# A minibinder against a DSBA-like thioredoxin domain-containing protein

Target, a DSBA-like thioredoxin domain-containing protein or one domain of it: MTVKIDVFVDVLCVWAWVSGIRVREVHQTFGDQVAIDWHVLNLFGCTEKRIGQGWADKGSYEGFGRHVHHVCESFDHVTPSKCIWQEVRPCSSLPAHLWLKAAEHVARQSGQPVCTGDWLAAVQEAFFAQGQDISQEAVLVEVFTGLRLDESALRAALATGEPGAAVARDLALAEEYRLRGSPSYVLNEGRQVLFGNVGYRIIEANIQEILNRPGDIASWC

Starting minibinder, 67 residues: MRIIFADYENPELAKEAAEEYAEENGIEASIELMDEDDYFVIIVFDDGDESAARELLDYLQDEFDDI

Computed backbone of the complex, before any changes:
């Protein structure tokens, strides 16, 4: 019995960054009993609209930057760069999402493990902790080559259009579940939905419940 | 279907909003806060009514936007 977990995130979402340690602990605790698939959302597809304009009454980018720093104060495992949203303002999460899908494509074509969680964490670290603009191609090249992925192969993957199709499939799946927030966890194709900053113990308990009662429907029979 | 909706800022308000929406729209749900985790709203639907569950989740996202 393997529990399917679809995790939906936007790389510019601070709650997704905070929650990464929990998904890693799920993987370490349950091993082959869980299958984790990562999906991207479009929450920060246009940060000018979402933050610049959307937070206009709360101080725009500067106010949002203070909010992000405030969120991180409650967690020992994340330390944000002081410059994020204050000086470094990625215009979109989409370039990073496309490069993540390109990395998945390359791994599949070469028969290598698909390590989306690790790649996502590196992209998040580049922006949140190191203050790099992950909407910029040069930054993404540096991040992914630092993960030992071949730049030429990644560019070839991007040129196929398949990463764009993969992003579109993720957005369509999120729409099917009516999910617009990050992180979101969909267990066993909708049997259980965990939305937002859900603590590790709650994630663990929901996985364990499915393992103990492995029906395809929400009934206990 | 079970939904766990985390709102660490105002879990009591999220619970009240879910209850009011479900009642007004004829959605049959069990909605509770966890005693040990004052920040959660738990929604359980009998008979696997996924459409109603997704509608309630959609409403809560509109009301409790957390980014």
């Amino acid at each position: 019995m393997t529990v399917k977990i679809d995790v939906f995130v936007d790389v510019l979402c601070v709650w997704a960054w905070v929650s990464g340690i929990r998904v890693r602990e799920v993987h370490q605790t349950f091993g082959d009993q869980v299958a984790i698939d990562w999906h991207v959302l479009n929450l920060f597809g246009c940060t000018e609209k979402r933050i610049g304009q959307g937070w206009a009454d709360k101080g725009s980018y500067e106010g949002f930057g203070r909010h992000v720093h405030h969120v991180c104060e409650s967690f020992d495992h994340v330390t944000p760069s002081k410059c994020i949203w204050q000086e470094v303002r990625p215009c979109s999460s989409l370039p990073a999402h496309l490069w993540l899908k390109a990395a998945e494509h390359v791994a599949r074509q070469s028969g290598q493990p698909v390590c989306t969680g690790d790649w996502l964490a590196a992209v998040q670290e580049a922006f949140f902790a190191q203050g790099q603009d992950i909407s910029q191609e040069a930054v993404l090249v540096e991040v992914f080559t630092g993960l030992r992925l071949d730049e030429s192969a990644l560019r070839a993957a991007l040129a196929t259009g398949e990463p764009g199709a993969a992003v579109a499939r993720d957005l369509a799946l999120a729409e099917e579940y009516r999910l617009r927030g990050s992180p979101s966890y969909v267990l066993n194709e909708g049997r259980q939905v965990l939305f937002g900053n859900v603590g590790y113990r709650i994630i663990e308990a929901n996985i364990q419940e499915i393992l103990n009662r492995p029906g395809d429907i929400a009934s206990w029979c | 279907m079970r939904i766990i909706f985390a709102d660490y800022e105002n879990p009591e308000l999220a619970k009240e909003a879910a209850e009011e929406y479900a009642e007004e729209n004829g959605i049959e749900a069990s909605i509770e806060l966890m005693d040990e985790d004052d920040y959660f709203v738990i929604i359980v639907f009998d008979d696997g009514d996924e459409s109603a569950a997704r509608e309630l989740l959609d409403y809560l996202q509109d009301e409790f936007d957390d980014i």

The site centred on an exposed target strand running from Arg191 to Phe195. In the starting design, the binder's first strand paired with it through backbone hydrogen bonds. The binder's second helix lay against the target loop carrying Arg178 and Arg180, and its C-terminal tail reached target Trp15, Phe44, Arg50 and Phe64.

Every structure and every effect on binding described here was computed, not measured. Each trial was built on, and compared with, the best design up to that point, called the template.

## The paired strands

Trial 1 put glycine in place of binder Arg2, glutamine in place of Ala6 and lysine in place of Asp62. Arg2 had made backbone hydrogen bonds to target Arg191 and Val193 and a salt bridge to Glu209. Ala6 had paired with target Phe195 and rested against Gly196 to Val198, while Asp62 had formed a salt bridge with target Arg180. The variant scored far below the template. No reliable bound arrangement emerged. Glycine may have loosened the strand, glutamine crowded it, or lysine repelled target Arg180, but these effects could not be separated.

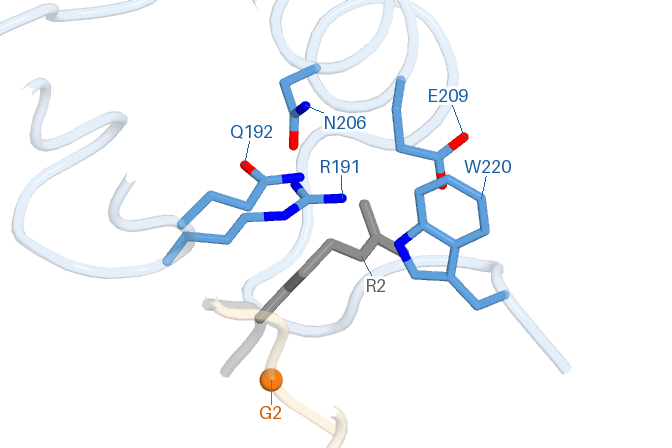
Glycine in place of binder Arg2, with the old side chain gray, the new residue orange and target residues, including Arg191, Asn206 and Glu209, blue. Throughout, dashed lines are the polar contacts of just the one model drawn; the text goes by what most predictions agree on, which may be fewer bonds.

Trial 2 used leucine in place of binder Arg2, methionine in place of Ala6 and isoleucine in place of Tyr8. The first two positions held the ends of the strand pairing, and Tyr8 only brushed target Asn197. The result was a large predicted loss. The binder shifted, leaving Leu2 and Met6 in faint contact with the target strand and Ile8 with no lasting partner. Binder Asp7 settled against target Asn197, and binder Asp47 came near the like-charged target Asp216. Losing the salt bridge and enlarging position 6 may together have disturbed the pairing.

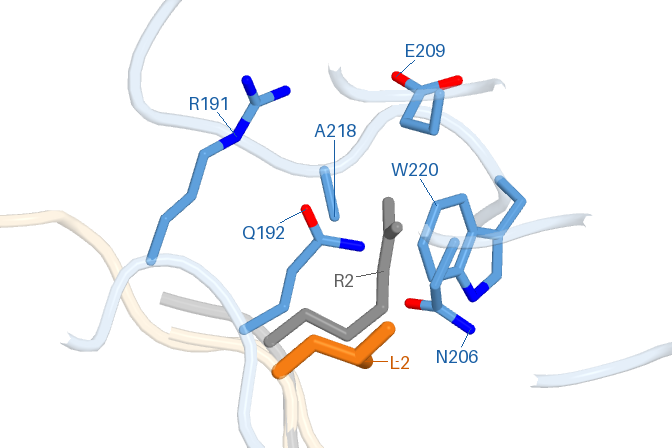
Leucine in place of binder Arg2, shown with target Arg191, Gln192, Asn206 and Glu209.

## The second helix and the arginine loop

Trial 3 introduced leucine in place of binder Arg54, tryptophan in place of Asp58 and tyrosine in place of Gln61. Arg54 had hydrogen-bonded to the backbone of target Glu176, and Asp58 had made salt bridges with target Arg178 and Arg180. Gln61 had bonded to that loop's backbone and touched target Phe195. This combination ranked worse. Leu54 lay against target Arg178, Trp58 against Arg180, and Tyr61 against Arg180, Gly181 and Phe195, while binder Tyr39 reached target Asn197. The added packing apparently did not repay the lost hydrogen bonds and salt bridges.

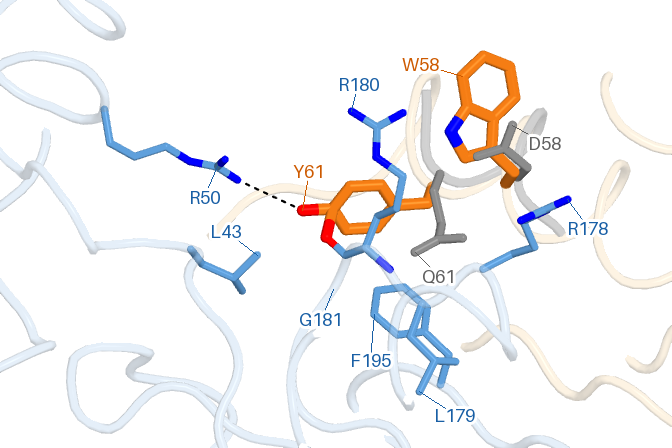
Tyrosine in place of binder Gln61 and tryptophan in place of Asp58, shown with target Arg178 to Gly181 and Phe195.

Trial 4 placed glutamate in place of binder Asp58, the partner of target Arg178 and Arg180. This replacement was expected to enhance affinity greatly, and the variant became the template. Glu58 lay along both arginines and kept a salt bridge to Arg178. Binder Gln61 gave up its bond to the target Arg178 backbone but gained one to Ser184 and packed against Arg180. Binder Leu57 moved from target Phe195 to Val193. The extra methylene probably let the helix sit more comfortably while still offering a negative charge.

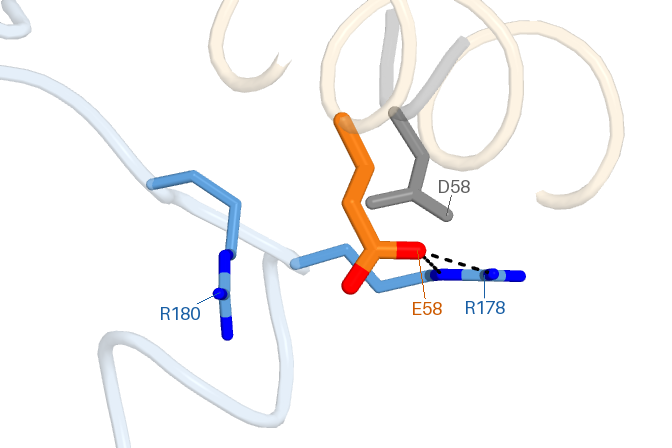
Glutamate in place of binder Asp58, shown with target Arg178 and Arg180.

## Side chains along the first strand

Trial 5 combined glutamine in place of binder Ile3, tyrosine in place of Phe5 and glycine in place of Arg54. Ile3 had grazed target Val193, and Phe5 had rested on target Phe195. Arg54 now lay against target Tyr177 and Arg178 as well as bonding to Glu176. The design was far inferior by the score, and the model could not place it on the target with confidence. Glycine removed the side chain at 54 and may have weakened the helix, while both strand positions became more polar, so no single cause stood out.

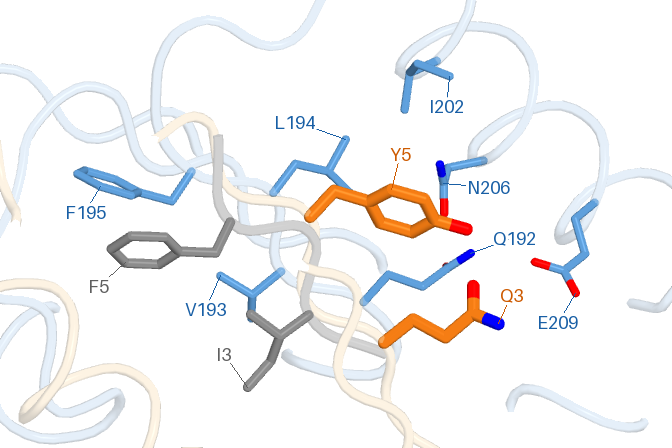
Tyrosine in place of binder Phe5 and glutamine in place of Ile3, laid onto the template's pose beside target Val193, Leu194 and Phe195.

Trial 6 tested only tyrosine in place of binder Phe5, the ring resting on target Phe195. It scored below the template. Tyr5 kept that contact, but binder Tyr39 took over from Phe40 against target Ile202, and binder Ile43 touched target Trp220. The hydroxyl gained no hydrogen bond to the target and may have disturbed the surrounding packing. The milder loss suggested that the other replacements in trial 5 had also cost something.

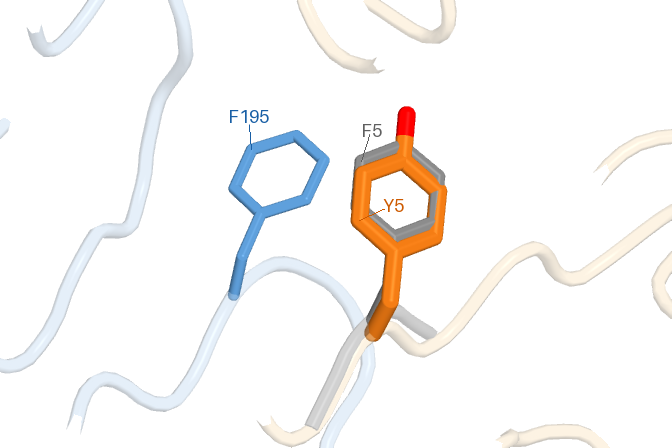
Tyrosine in place of binder Phe5, shown with target Phe195.

Trial 7 brought valine in place of binder Ile4, asparagine in place of Val44 and glutamate in place of Asp62. Ile4 had paired with target Val193 and Phe195 and packed against Leu194, Val198 and Ile202. Val44 had no persistent target contact, and Asp62 had a salt bridge to target Arg180. The variant was superior by the score, and all three replacements passed into the new template. Val4 kept its predecessor's contacts except Ile202, Asn44 stayed clear of the target, and Glu62 kept the salt bridge. Binder Ala6 gained a backbone hydrogen bond to target Asn197. The smaller valine may have let the strands pair further along, though no replacement was tested alone.

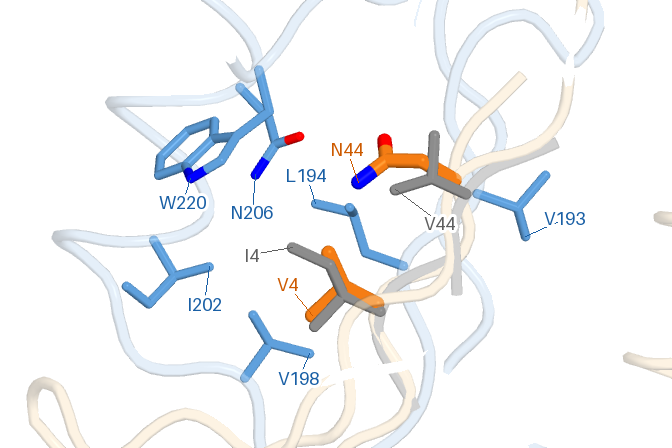
Valine in place of binder Ile4 and asparagine in place of Val44, shown with target Val193, Leu194, Val198 and Ile202.

## The loop after the first strand, and the tail

Trial 8 set glutamate in place of binder Tyr8, which in this template lay against target Trp15 and Ser74 and hydrogen-bonded to the serine. The replacement was expected to reduce affinity. Glu8 still touched target Trp15 but bonded to Asn197 instead of Ser74. Among other rearrangements, binder Ala6 lost its backbone bond to target Asn197, and binder Gln61 lost its bond to target Ser184. Glutamate probably could not match the ring's reach and packing surface.

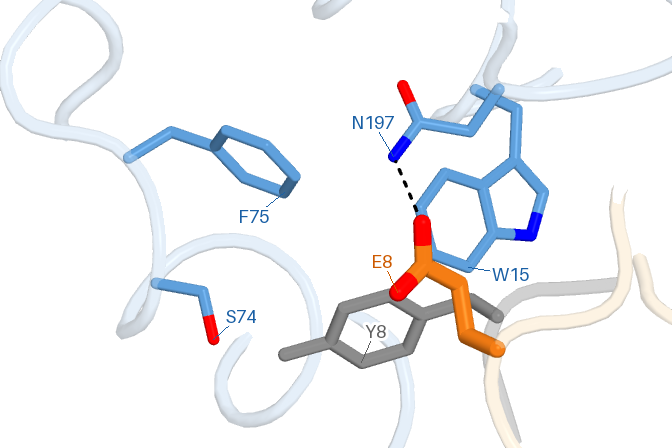
Glutamate in place of binder Tyr8, shown with target Trp15, Ser74, Phe75 and Asn197.

Trial 9 reversed a charge, with lysine in place of binder Glu9, which had only skimmed target His70. The variant ranked much worse. Lys9 made slight contact with target His67, binder Tyr8 lost its bond to target Ser74, and binder Ile67 left target Phe64. A positive charge may have been unwelcome near the histidines, but the residue's own faint contacts did not explain so large a change.

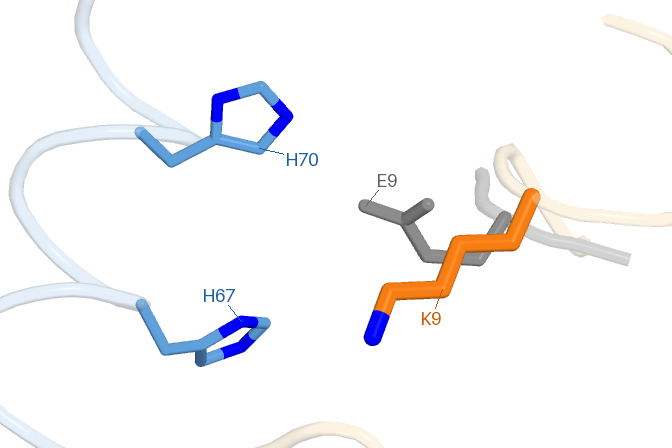
Lysine in place of binder Glu9, shown with target His67 and His70.

Trial 10 joined glutamate in place of binder Tyr8 with glutamate in place of Leu13 and tyrosine in place of the binder's Phe64. Of the old residues, only Tyr8 had steady target contacts, with Trp15 and Ser74. A large loss was predicted. Glu8 held only a hydrogen bond to target Asn197, and the other new residues stayed off the target. Since Glu8 alone had cost less, one or both of its companions may have upset the binder's own packing.

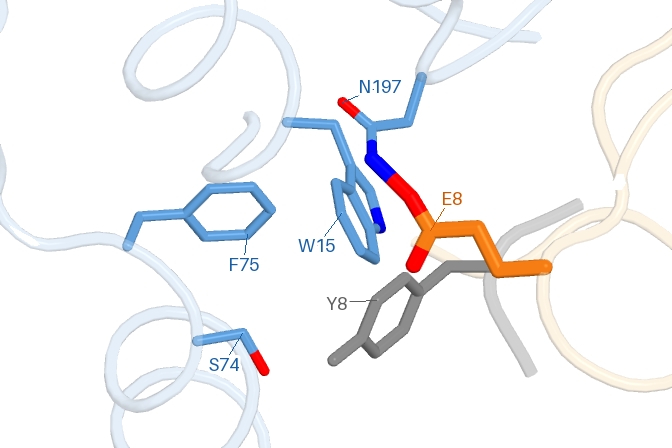
Glutamate in place of binder Tyr8, shown with target Trp15, Ser74 and Asn197.

Trial 11 had valine in place of binder Ile67, the terminal residue packed against target Phe44, Arg50 and Phe64. The design scored about level with the template, which was retained. Val67 lightly touched those residues and several neighbours, and binder Asp66 lost its backbone hydrogen bond to target Trp15. The tail seemed to tolerate a slightly smaller, looser hydrophobic group.

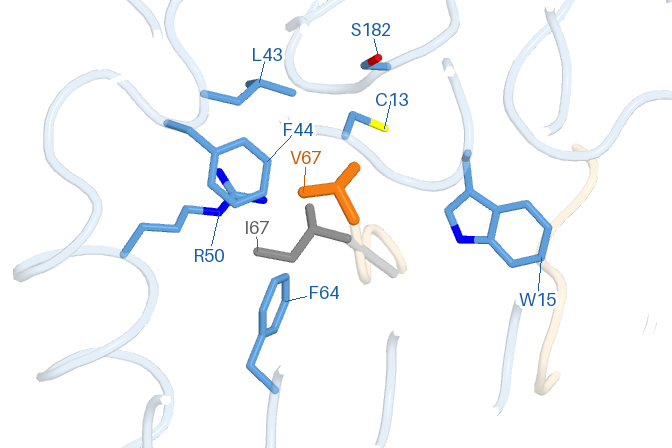
Valine in place of binder Ile67, shown with target Trp15, Phe44, Arg50 and Phe64.

## Across the strand, loop and helix

Trial 12 put alanine in place of binder Val4, which paired with the target strand and packed against Leu194 and Val198. This was expected to reduce affinity sharply. Ala4 kept the backbone bonds and the contact with target Leu194 but no longer reached Val198. Binder Ala6 lost its bond to target Asn197. Isoleucine and valine both fill more space and favor strands, so alanine probably underfilled the patch and supported the strand less well.

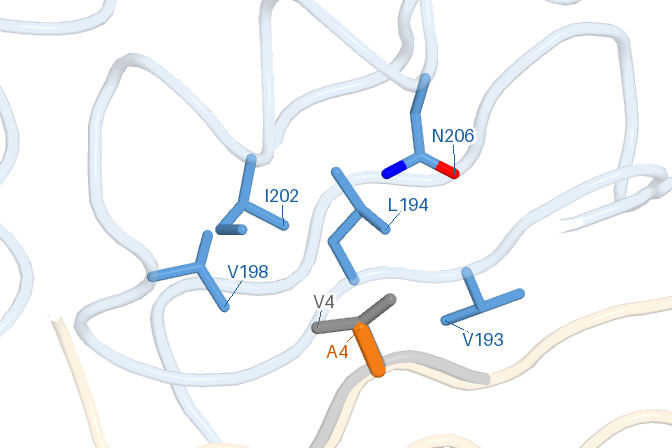
Alanine in place of binder Val4, shown with target Val193, Leu194, Val198 and Ile202.

Trial 13 used lysine in place of binder Arg54, which bonded to the backbone of target Glu176 and lay against Tyr177 and Arg178. The variant scored well below the template, a large drop. Lys54 made the same contacts, so they did not account for the result. Arginine's flat guanidinium group may pack and hydrogen-bond better here than a lysine amine.

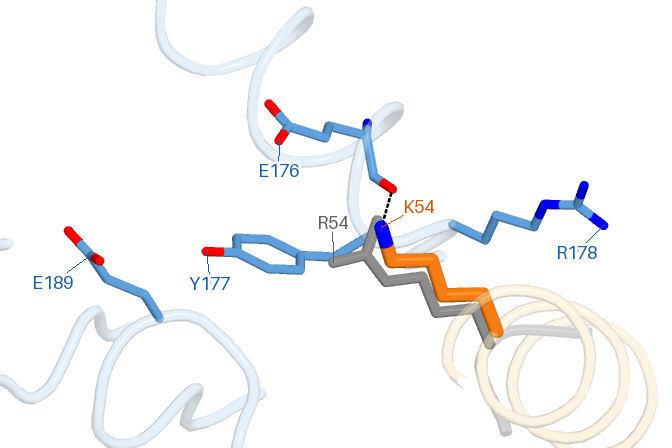
Lysine in place of binder Arg54, shown with target Glu176, Tyr177, Arg178 and Glu189.

Trial 14 tried leucine in place of binder Tyr8, the partner of target Trp15 and Ser74. It proved inferior by the score. Leu8 held no steady target contact, and binder Ala6 again lost its backbone bond to target Asn197. Taken with the glutamate result, this suggested that neither polarity nor hydrophobicity sufficed without tyrosine's length, ring and hydroxyl.

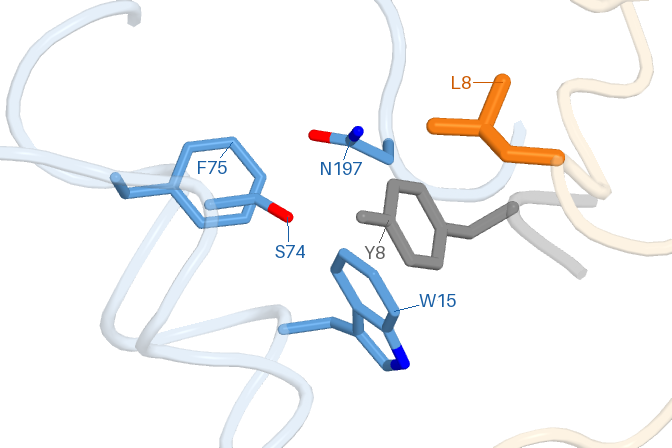
Leucine in place of binder Tyr8, shown with target Trp15, Ser74, Phe75 and Asn197.

Trial 15 introduced lysine in place of binder Gln61. The glutamine had hydrogen-bonded to target Ser184 and the backbone of Arg180 and Gly181, while packing against Arg180 and Phe195. The predicted loss was large, and no dependable complex was obtained. An amide can both donate and accept hydrogen bonds, whereas lysine only donates and would bring a positive charge beside the target's arginines. That mismatch was a likely cause.

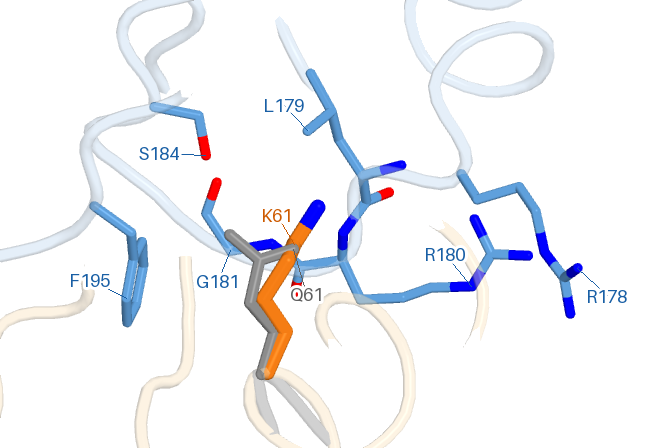
Lysine in place of binder Gln61, laid onto the template's pose beside target Arg178 to Gly181, Ser184 and Phe195.

Trial 16 combined tyrosine in place of binder Arg54, arginine in place of Glu55 and asparagine in place of Asp66. Arg54 had engaged target Glu176 to Arg178, Glu55 had grazed target Arg178, and Asp66 had hydrogen-bonded to target Trp15 and His67. The design ranked worse than the template. Tyr54 kept the packing but not the hydrogen bond, Arg55 remained marginal, and Asn66 made only light contacts. Binder Ala6 also lost its bond to target Asn197. The missing bonds and added positive charge were plausible causes, though none was isolated.

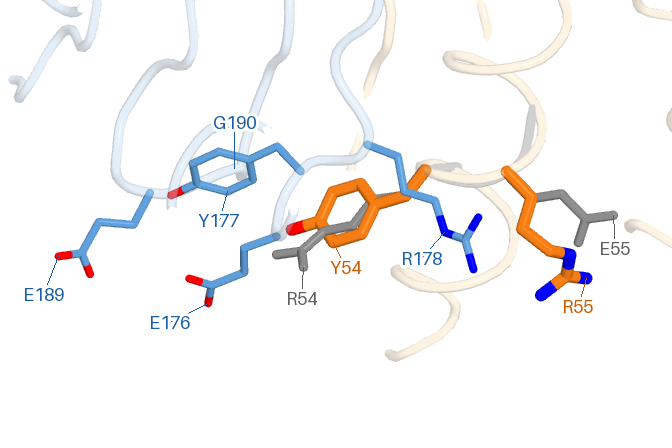
Tyrosine in place of binder Arg54 and arginine in place of Glu55, shown with target Glu176, Tyr177 and Arg178.

## The whole interface

The best design was the template from trial 7, carrying Val4, Asn44, Glu58 and Glu62. It ranked far better than the start, and its interface was predicted with confidence.

Its sequence: MRIVFADYENPELAKEAAEEYAEENGIEASIELMDEDDYFVIINFDDGDESAARELLEYLQEEFDDI

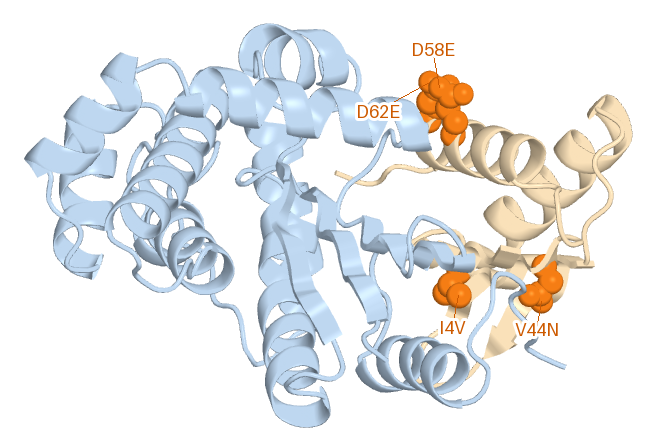
The final complex, with the target pale blue, the binder pale orange and the side chains that differ from the start as orange spheres.

The predictions favored a binder strand paired with target Arg191 to Asn197. Along it, binder position 4 needed a branched hydrophobic side chain reaching target Val198, and position 5 was better as phenylalanine than tyrosine against target Phe195. Binder Arg2, bridging to target Glu209, and the small Ala6 appeared worth keeping, although they were only replaced in combinations. In the following loop, the predictions preferred Tyr8 against target Trp15 and Ser74, and glutamate over lysine at position 9.

Facing the target's arginine loop, they favored glutamate at binder position 58, an acid at 62, glutamine at 61 and arginine at 54. The tail accepted isoleucine or valine at 67. The predictions argued against lysine at 9, 54 or 61, against shrinking position 4 to alanine, and against trading the helix's polar contacts for hydrophobic bulk.